The target is a type IV restriction endonuclease Mrr domain-containing protein from Candidatus Shapirobacteria, possibly one domain of it: MSTSEYSVFVEDFAQRHYIHSFAKKYKGKQWDITLKAIREMLSRYDNFVNANISTSSKIDFICHCNGYSIVKVDFKIAGSNVSAKSSGNRVVAAVDTVKKIIKILLVYSKNDISPPNETAKWKNMVTDYYPEFSNLKK

The starting design is a minibinder of 69 residues: QLEEFMKEYEKIVSTYIKFLAKAAKRAADGDDGDGGVSFESSALAVLPAFLISLRLLRPKIEEAIRASQ

Modelled complex:
């Protein structure tokens, strides 16, 4: 019985966006460690999801789109005292549990995407830059 | 052994019921929350995770069945 590992891809738009929002804000090693932790956690998605059963606060399942589950995941900055839930930091990812593929579509902080329209703003970013996920708005 | 399995099973089910309730609220809210998404689409996003949780519980289920024979 083999342990499933997901192939995690950081899409180009997500990389450019988090440079603007995170890499400039945090010292280089701190952000690099954070991103590595996000990728490692998602590579073990089955375990991450199952662990969230008991605590239920780090993942939100948004919609099924183009064969993917679109999820929003809270994360904390490495070395920060602020929890993932309280941080305002979010990864939007597309998950294929059959092919074991995860695409990181967007990395943002709700503090950088001004309330009250956070949901509309991140959805617009995703639909504008990922045509295959245009159904997020439907 | 069965009691522990039933508690784990109940936790899985109650958690995914909460996710489905969120999907229903999302569909009802339209564009205000994570709106613009049908209940079916939002619920379909939850189901693979539910199946994963059940699959990870499967060895305990099989052991409990064997012990009850």

The site centres on a target strand running from Asp60 to His64, flanked by a helix bearing Tyr45, Asp46 and Asn50 and a loop bearing Ile53. The binder covers it with two helices, and the loop between them reaches toward target Thr119. Every structure and effect described here is a computed prediction, not a measurement. Each candidate carries a few swaps and is compared with the template, the best design so far.

When you put L44K and E63A into the binder, predicted affinity for the target holds. Both lie in the second helix, where Lys44 rests against target His64 as leucine did, and position 63 has no lasting contact in either form. Elsewhere, binder Arg55 loses its salt bridge to target Asp46 but also escapes the like charge of target Lys100, changes that may offset each other. The starting design remains the template.

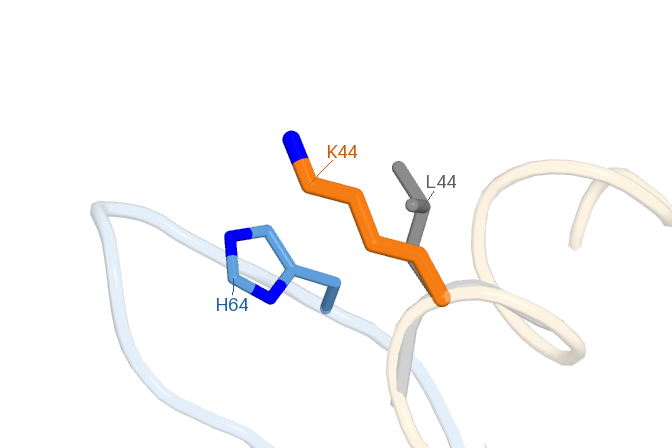
L44K beside target His64, with the old side chain gray, the new one orange and the target blue. The close-ups each come from a single predicted structure, whose polar contacts are dashed; the description keeps to bonds found in a majority of the models.

The candidate with A45M and L56Y is predicted to be strongly affinity-lowering. In the template's second helix, Ala45 nestles among target Phe61, Cys63 and Ser69, while Leu56 meets target Asn50. The candidate cannot be placed reliably on the target. Methionine may overfill the space around alanine, though the tyrosine could also be responsible.

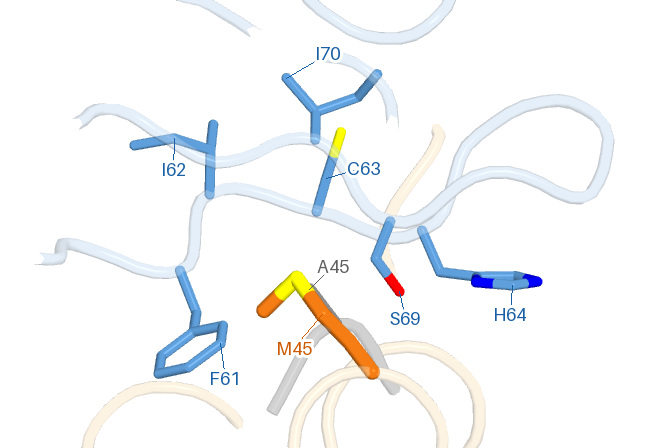
A45M with target Phe61, Cys63, His64 and Ser69.

Relative to the template, the combination F19G, R26N, A45F and S53N is expected to bind far worse. It removes the binder ring lying against target Phe61 and the arginine paired with target Asp60, puts a bulky ring at position 45, and alters the serine beside target Ile53. No dependable complex emerges. Lost contacts, crowding and a helix weakened by glycine are all plausible causes.

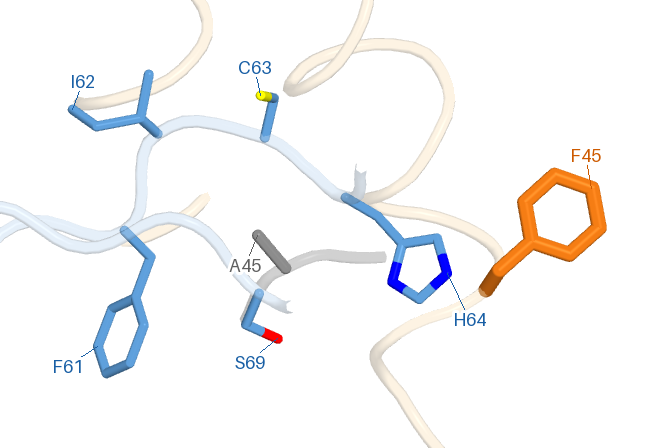
A45F laid onto the template's pose, near target Phe61, Cys63 and Ser69.

Checked computationally, L44K with P48E looks like an upgrade. Lys44 keeps the contact with target His64. Binder Pro48 only leaned on target Thr97, whereas Glu48 also hydrogen bonds to it and to target Ser69, which binder Ala45 no longer touches. A carboxylate suits these two hydroxyls, and removing proline may steady the second helix. Since L44K appeared in a neutral pair earlier, P48E is the likelier contributor, although it is not tested alone. Both swaps enter the template.

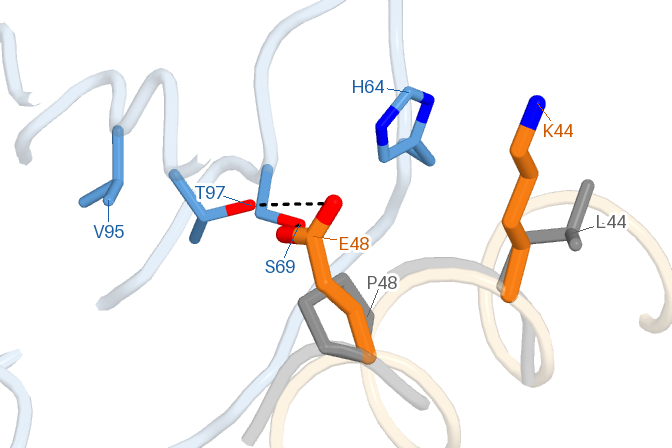
P48E and L44K with target His64, Ser69 and Thr97.

The sequence containing T15D, D31E, S41V and A49Q is modelled as binding much more loosely. In the template, Thr15 and Ser41 hydrogen bond to the target backbone at Ile53 and His64 respectively, Ala49 sits against target Phe61, and loop residue Asp31 has no regular partner. The new arrangement is too uncertain to read, but valine lacks serine's hydroxyl, and glutamine may be too long to fit beside the target ring.

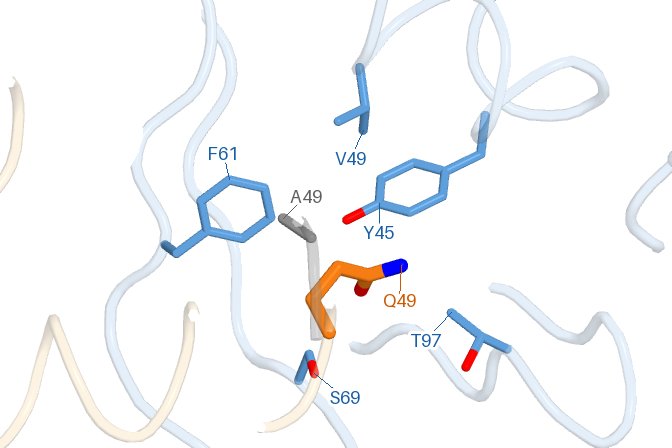
A49Q with target Tyr45, Val49 and Phe61.

When you put R26Y, G36R, S42R and A49L into the binder, predicted affinity falls steeply, and no clear binding mode remains. Tyrosine cannot reproduce the salt bridge from Arg26 to target Asp60. Long arginines replace Gly36 and Ser42, small residues that hydrogen bond to the target backbone at Lys138 and Ile62. Leucine is chemically suited to target Phe61, but may need more room than alanine's position offers.

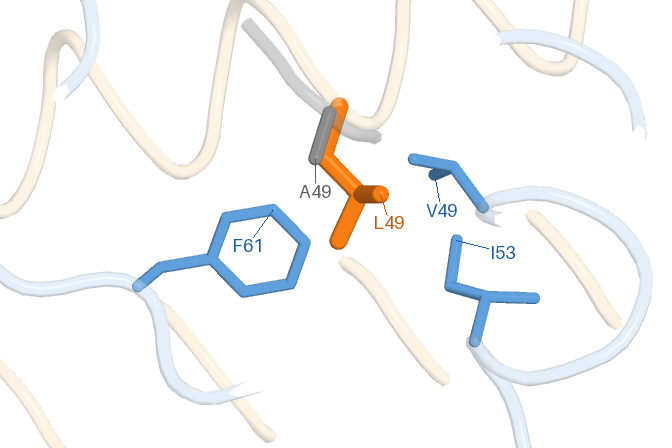
A49L with target Val49, Ile53 and Phe61.

The candidate with V37P and P59E is predicted to be affinity-enhancing. In the binder loop, Pro37 keeps valine's contact with target Cys63, although neighbouring Gly36 loses its backbone bond to target Lys138. In the second helix, Glu59 gives up proline's contact with target Met1, and binder Arg55 regains its salt bridge to target Asp46. Proline may serve better stiffening a loop than interrupting a helix. The pair is carried forward.

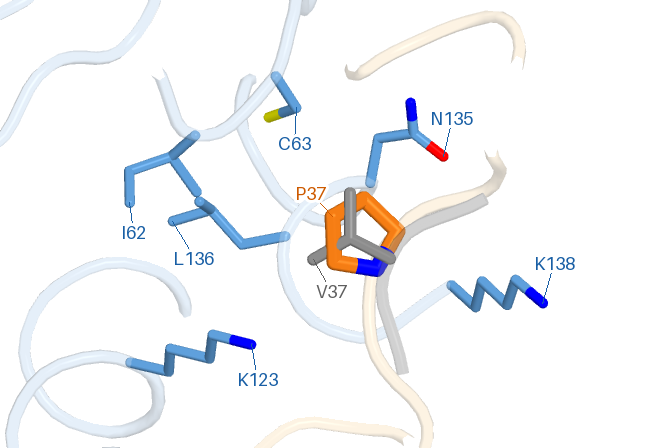
V37P with target Cys63, Lys123 and Lys138.

Relative to the template, the set E10R, I17R, F19N and S53N is expected to bind better. Positions 10 and 17 of the first helix have no persistent target contact before or after. Asn19 only grazes target Phe61, where phenylalanine made fuller contact, and binder Asn53 hydrogen bonds to target Asn50, as serine does in the template. Binder Tyr16 also parts from target Ile53. These contacts do not explain the gain. All four swaps join the template.

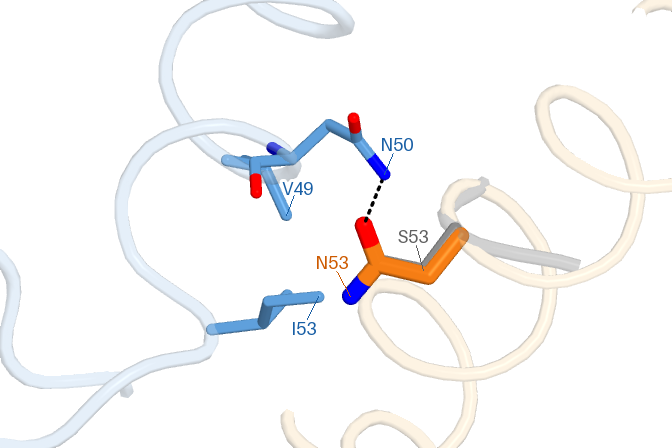
S53N with target Val49, Asn50 and Ile53.

Checked computationally, the set D34Q, K44R, E48K and A49I looks like a major downgrade, with no trustworthy placement on the target. In the template, Asp34 touches target Ala120 and Lys44 touches target His64. Lysine at 48 cannot accept hydrogen bonds from target Ser69 and Thr97 as glutamate can, and branched isoleucine at 49 may crowd target Phe61. The four effects cannot be separated.

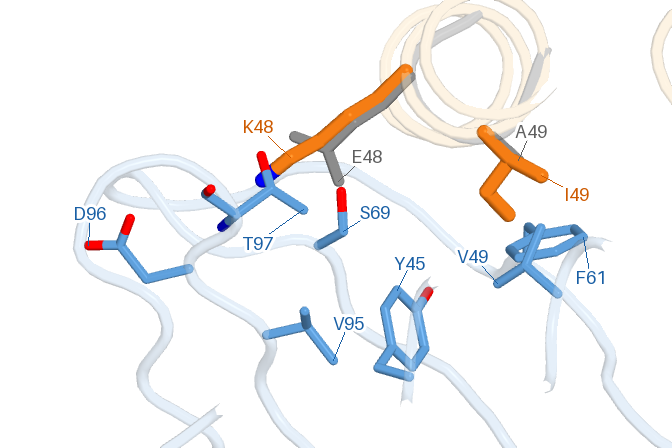
E48K and A49I laid onto the template's pose, near target Phe61, Ser69 and Thr97.

The sequence containing A49K and N53T is predicted to bind far more loosely, and its position on the target is unresolved. Lysine brings length and charge to the spot where alanine meets the nonpolar ring of target Phe61. Threonine might also disturb the hydrogen bond from binder Asn53 to target Asn50. Polar, nonpolar and charged replacements for binder Ala49 have now all accompanied large losses, which suggests a limit on size.

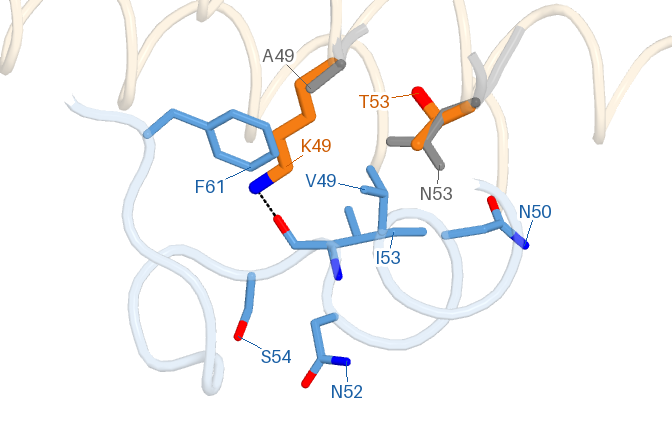
A49K and N53T with target Val49, Asn50, Ile53 and Phe61.

When you put E8K and D31Q into the binder, computed affinity stays about level. Glu8 in the first helix only brushes target Asn50 and Ile53, and loop residue Asp31 by now rests on target Thr119. Neither replacement keeps a stable contact, while binder Gly36 recovers its backbone bond to target Lys138. These peripheral contacts appear to matter little, and the template is unchanged.

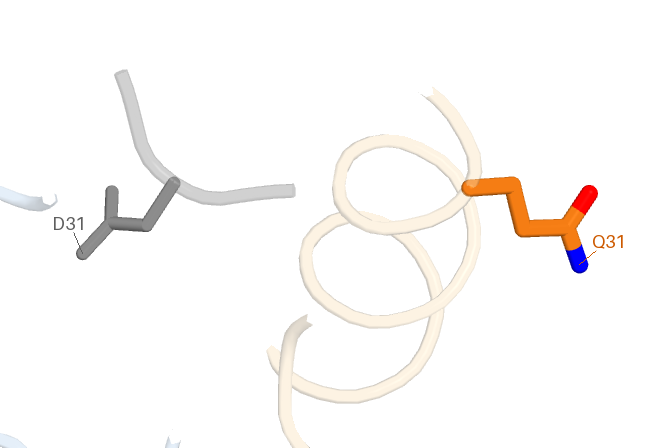
D31Q with the old binder laid onto the new pose and no target residue near enough to draw.

The candidate with E8D and R26K is predicted to be affinity-lowering. Asp8 loses glutamate's faint contacts. Further along the first helix, Lys26 preserves the salt bridge to target Asp60 but lacks arginine's hydrogen bond to the backbone of target Phe61. Arginine's broad guanidinium group can serve both partners at once. Because position 8 tolerated a change in the previous candidate, R26K is the more probable cause.

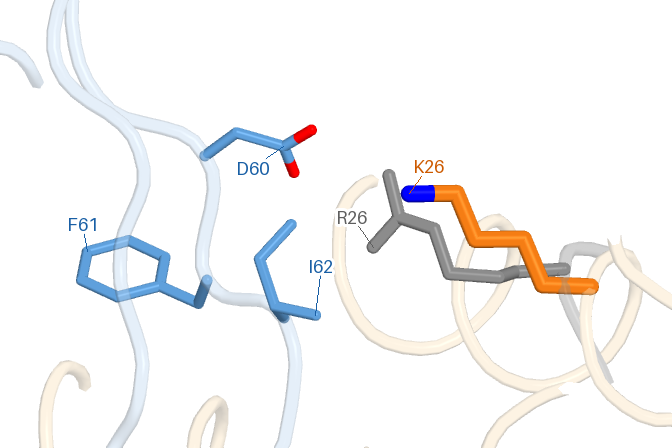
R26K with target Asp60, Phe61 and Ile62.

Relative to the template, N19A with L56Q is expected to bind far worse, and it yields no credible complex. Binder Asn19 has only a glancing contact with target Phe61, whereas Leu56 lies across target Asp46 and Asn50. Even polar residues offer carbon atoms for leucine to cover, and glutamine may cover them poorly. A contribution from position 19 cannot be excluded.

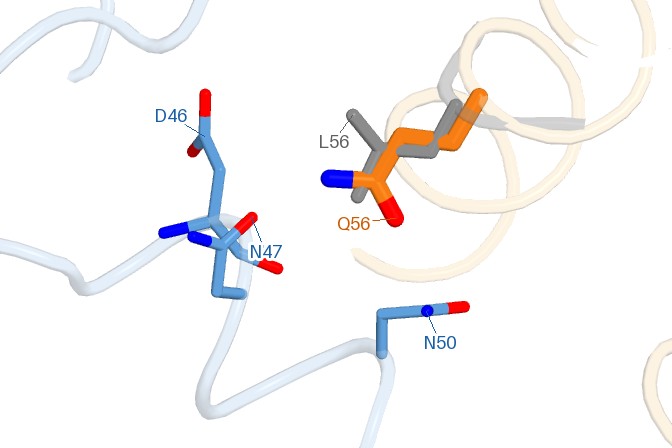
L56Q with target Asp46, Asn47 and Asn50.

Checked computationally, S38Q with A45N looks like a severe downgrade. Ser38 in the binder loop scarcely reaches target Lys138, while Ala45 sits directly against target Cys63. The new contacts cannot be established, but asparagine plausibly forces a larger, polar group into a close approach between binder helix and target strand.

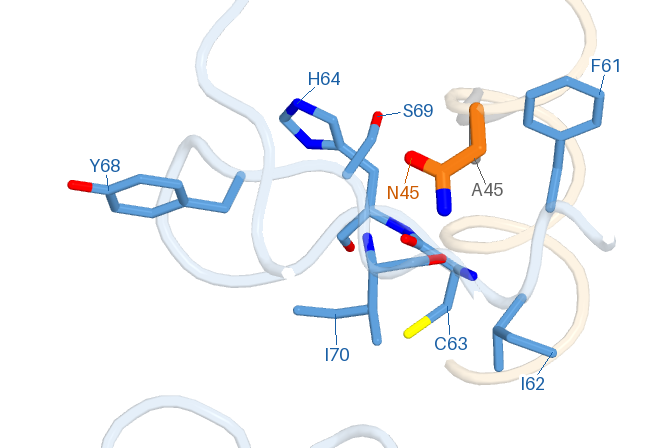
A45N laid onto the template's pose, near target Cys63, His64 and Ser69.

The sequence containing R26K and I52A is modelled as binding more loosely. Lys26 again keeps the salt bridge and loses the backbone bond. In the second helix, Ile52 covers target Tyr45 and Asp46, whereas the shorter alanine touches target Thr97 instead. The binder seems to shift: its Lys11 and Thr15 gain contacts with target Asn50, while its Ser42 and Ala45 lose theirs with the target strand. Both swaps may contribute.

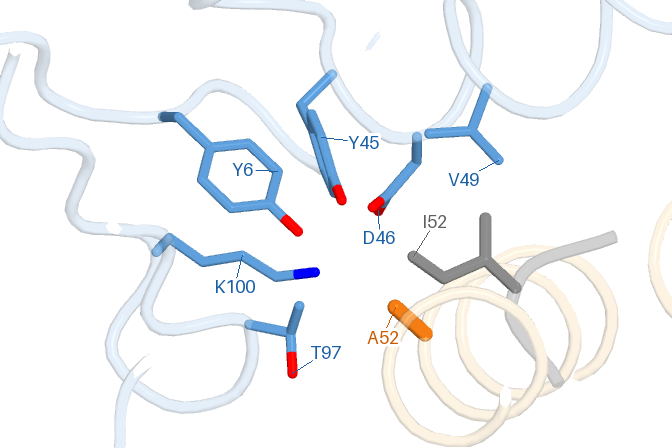
I52A with target Tyr45, Asp46 and Thr97.

When you put A45L and N53A into the binder, predicted affinity drops sharply, leaving no convincing bound structure. Alanine at 53 has no side-chain group to hydrogen bond with target Asn50. Leucine at 45 adds bulk against target Cys63, so crowding would fit this result as it does those with methionine, phenylalanine and asparagine.

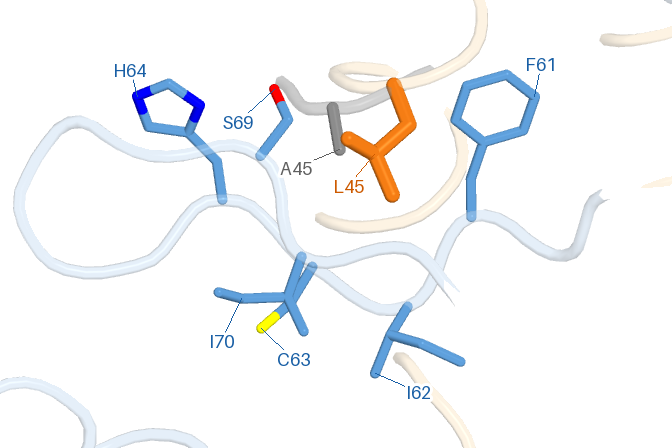
A45L with target Phe61, Cys63, His64 and Ser69.

The best design overall carries E10R, I17R, F19N, V37P, L44K, P48E, S53N and P59E, and is predicted to bind far better than the start: QLEEFMKEYRKIVSTYRKNLAKAAKRAADGDDGDGGPSFESSAKAVLEAFLINLRLLREKIEEAIRASQ

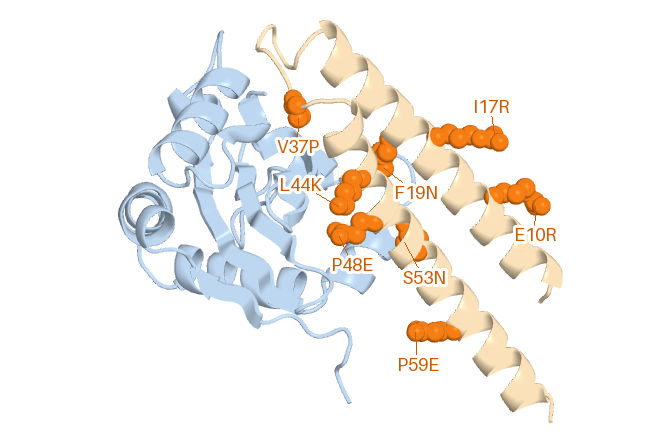
The final complex, with the target pale blue, the binder pale orange and side chains that differ from the start as orange spheres.

The predictions favor a binder whose second helix lies close to the target strand, with alanines at 45 and 49 facing target Cys63 and Phe61. Around them, they favor hydrogen bonding side chains: glutamate at 48 for target Ser69 and Thr97, asparagine or serine at 53 for target Asn50, and arginine at 26 for both target Asp60 and the adjacent backbone. Binder Thr15, Ser41 and Ser42 supply further bonds to the target backbone. Along the target helix, the favored design keeps nonpolar Ile52 and Leu56, with Arg55 pairing with target Asp46. It has proline at loop position 37 and none at helix positions 48 and 59.

The main thing to avoid is a larger side chain at binder position 45 or 49. Every candidate with one is predicted to bind far worse, although each carries other swaps too. With the same caution, the predictions disfavor lysine at 26 or 48, a short side chain at 52 and a polar one at 56.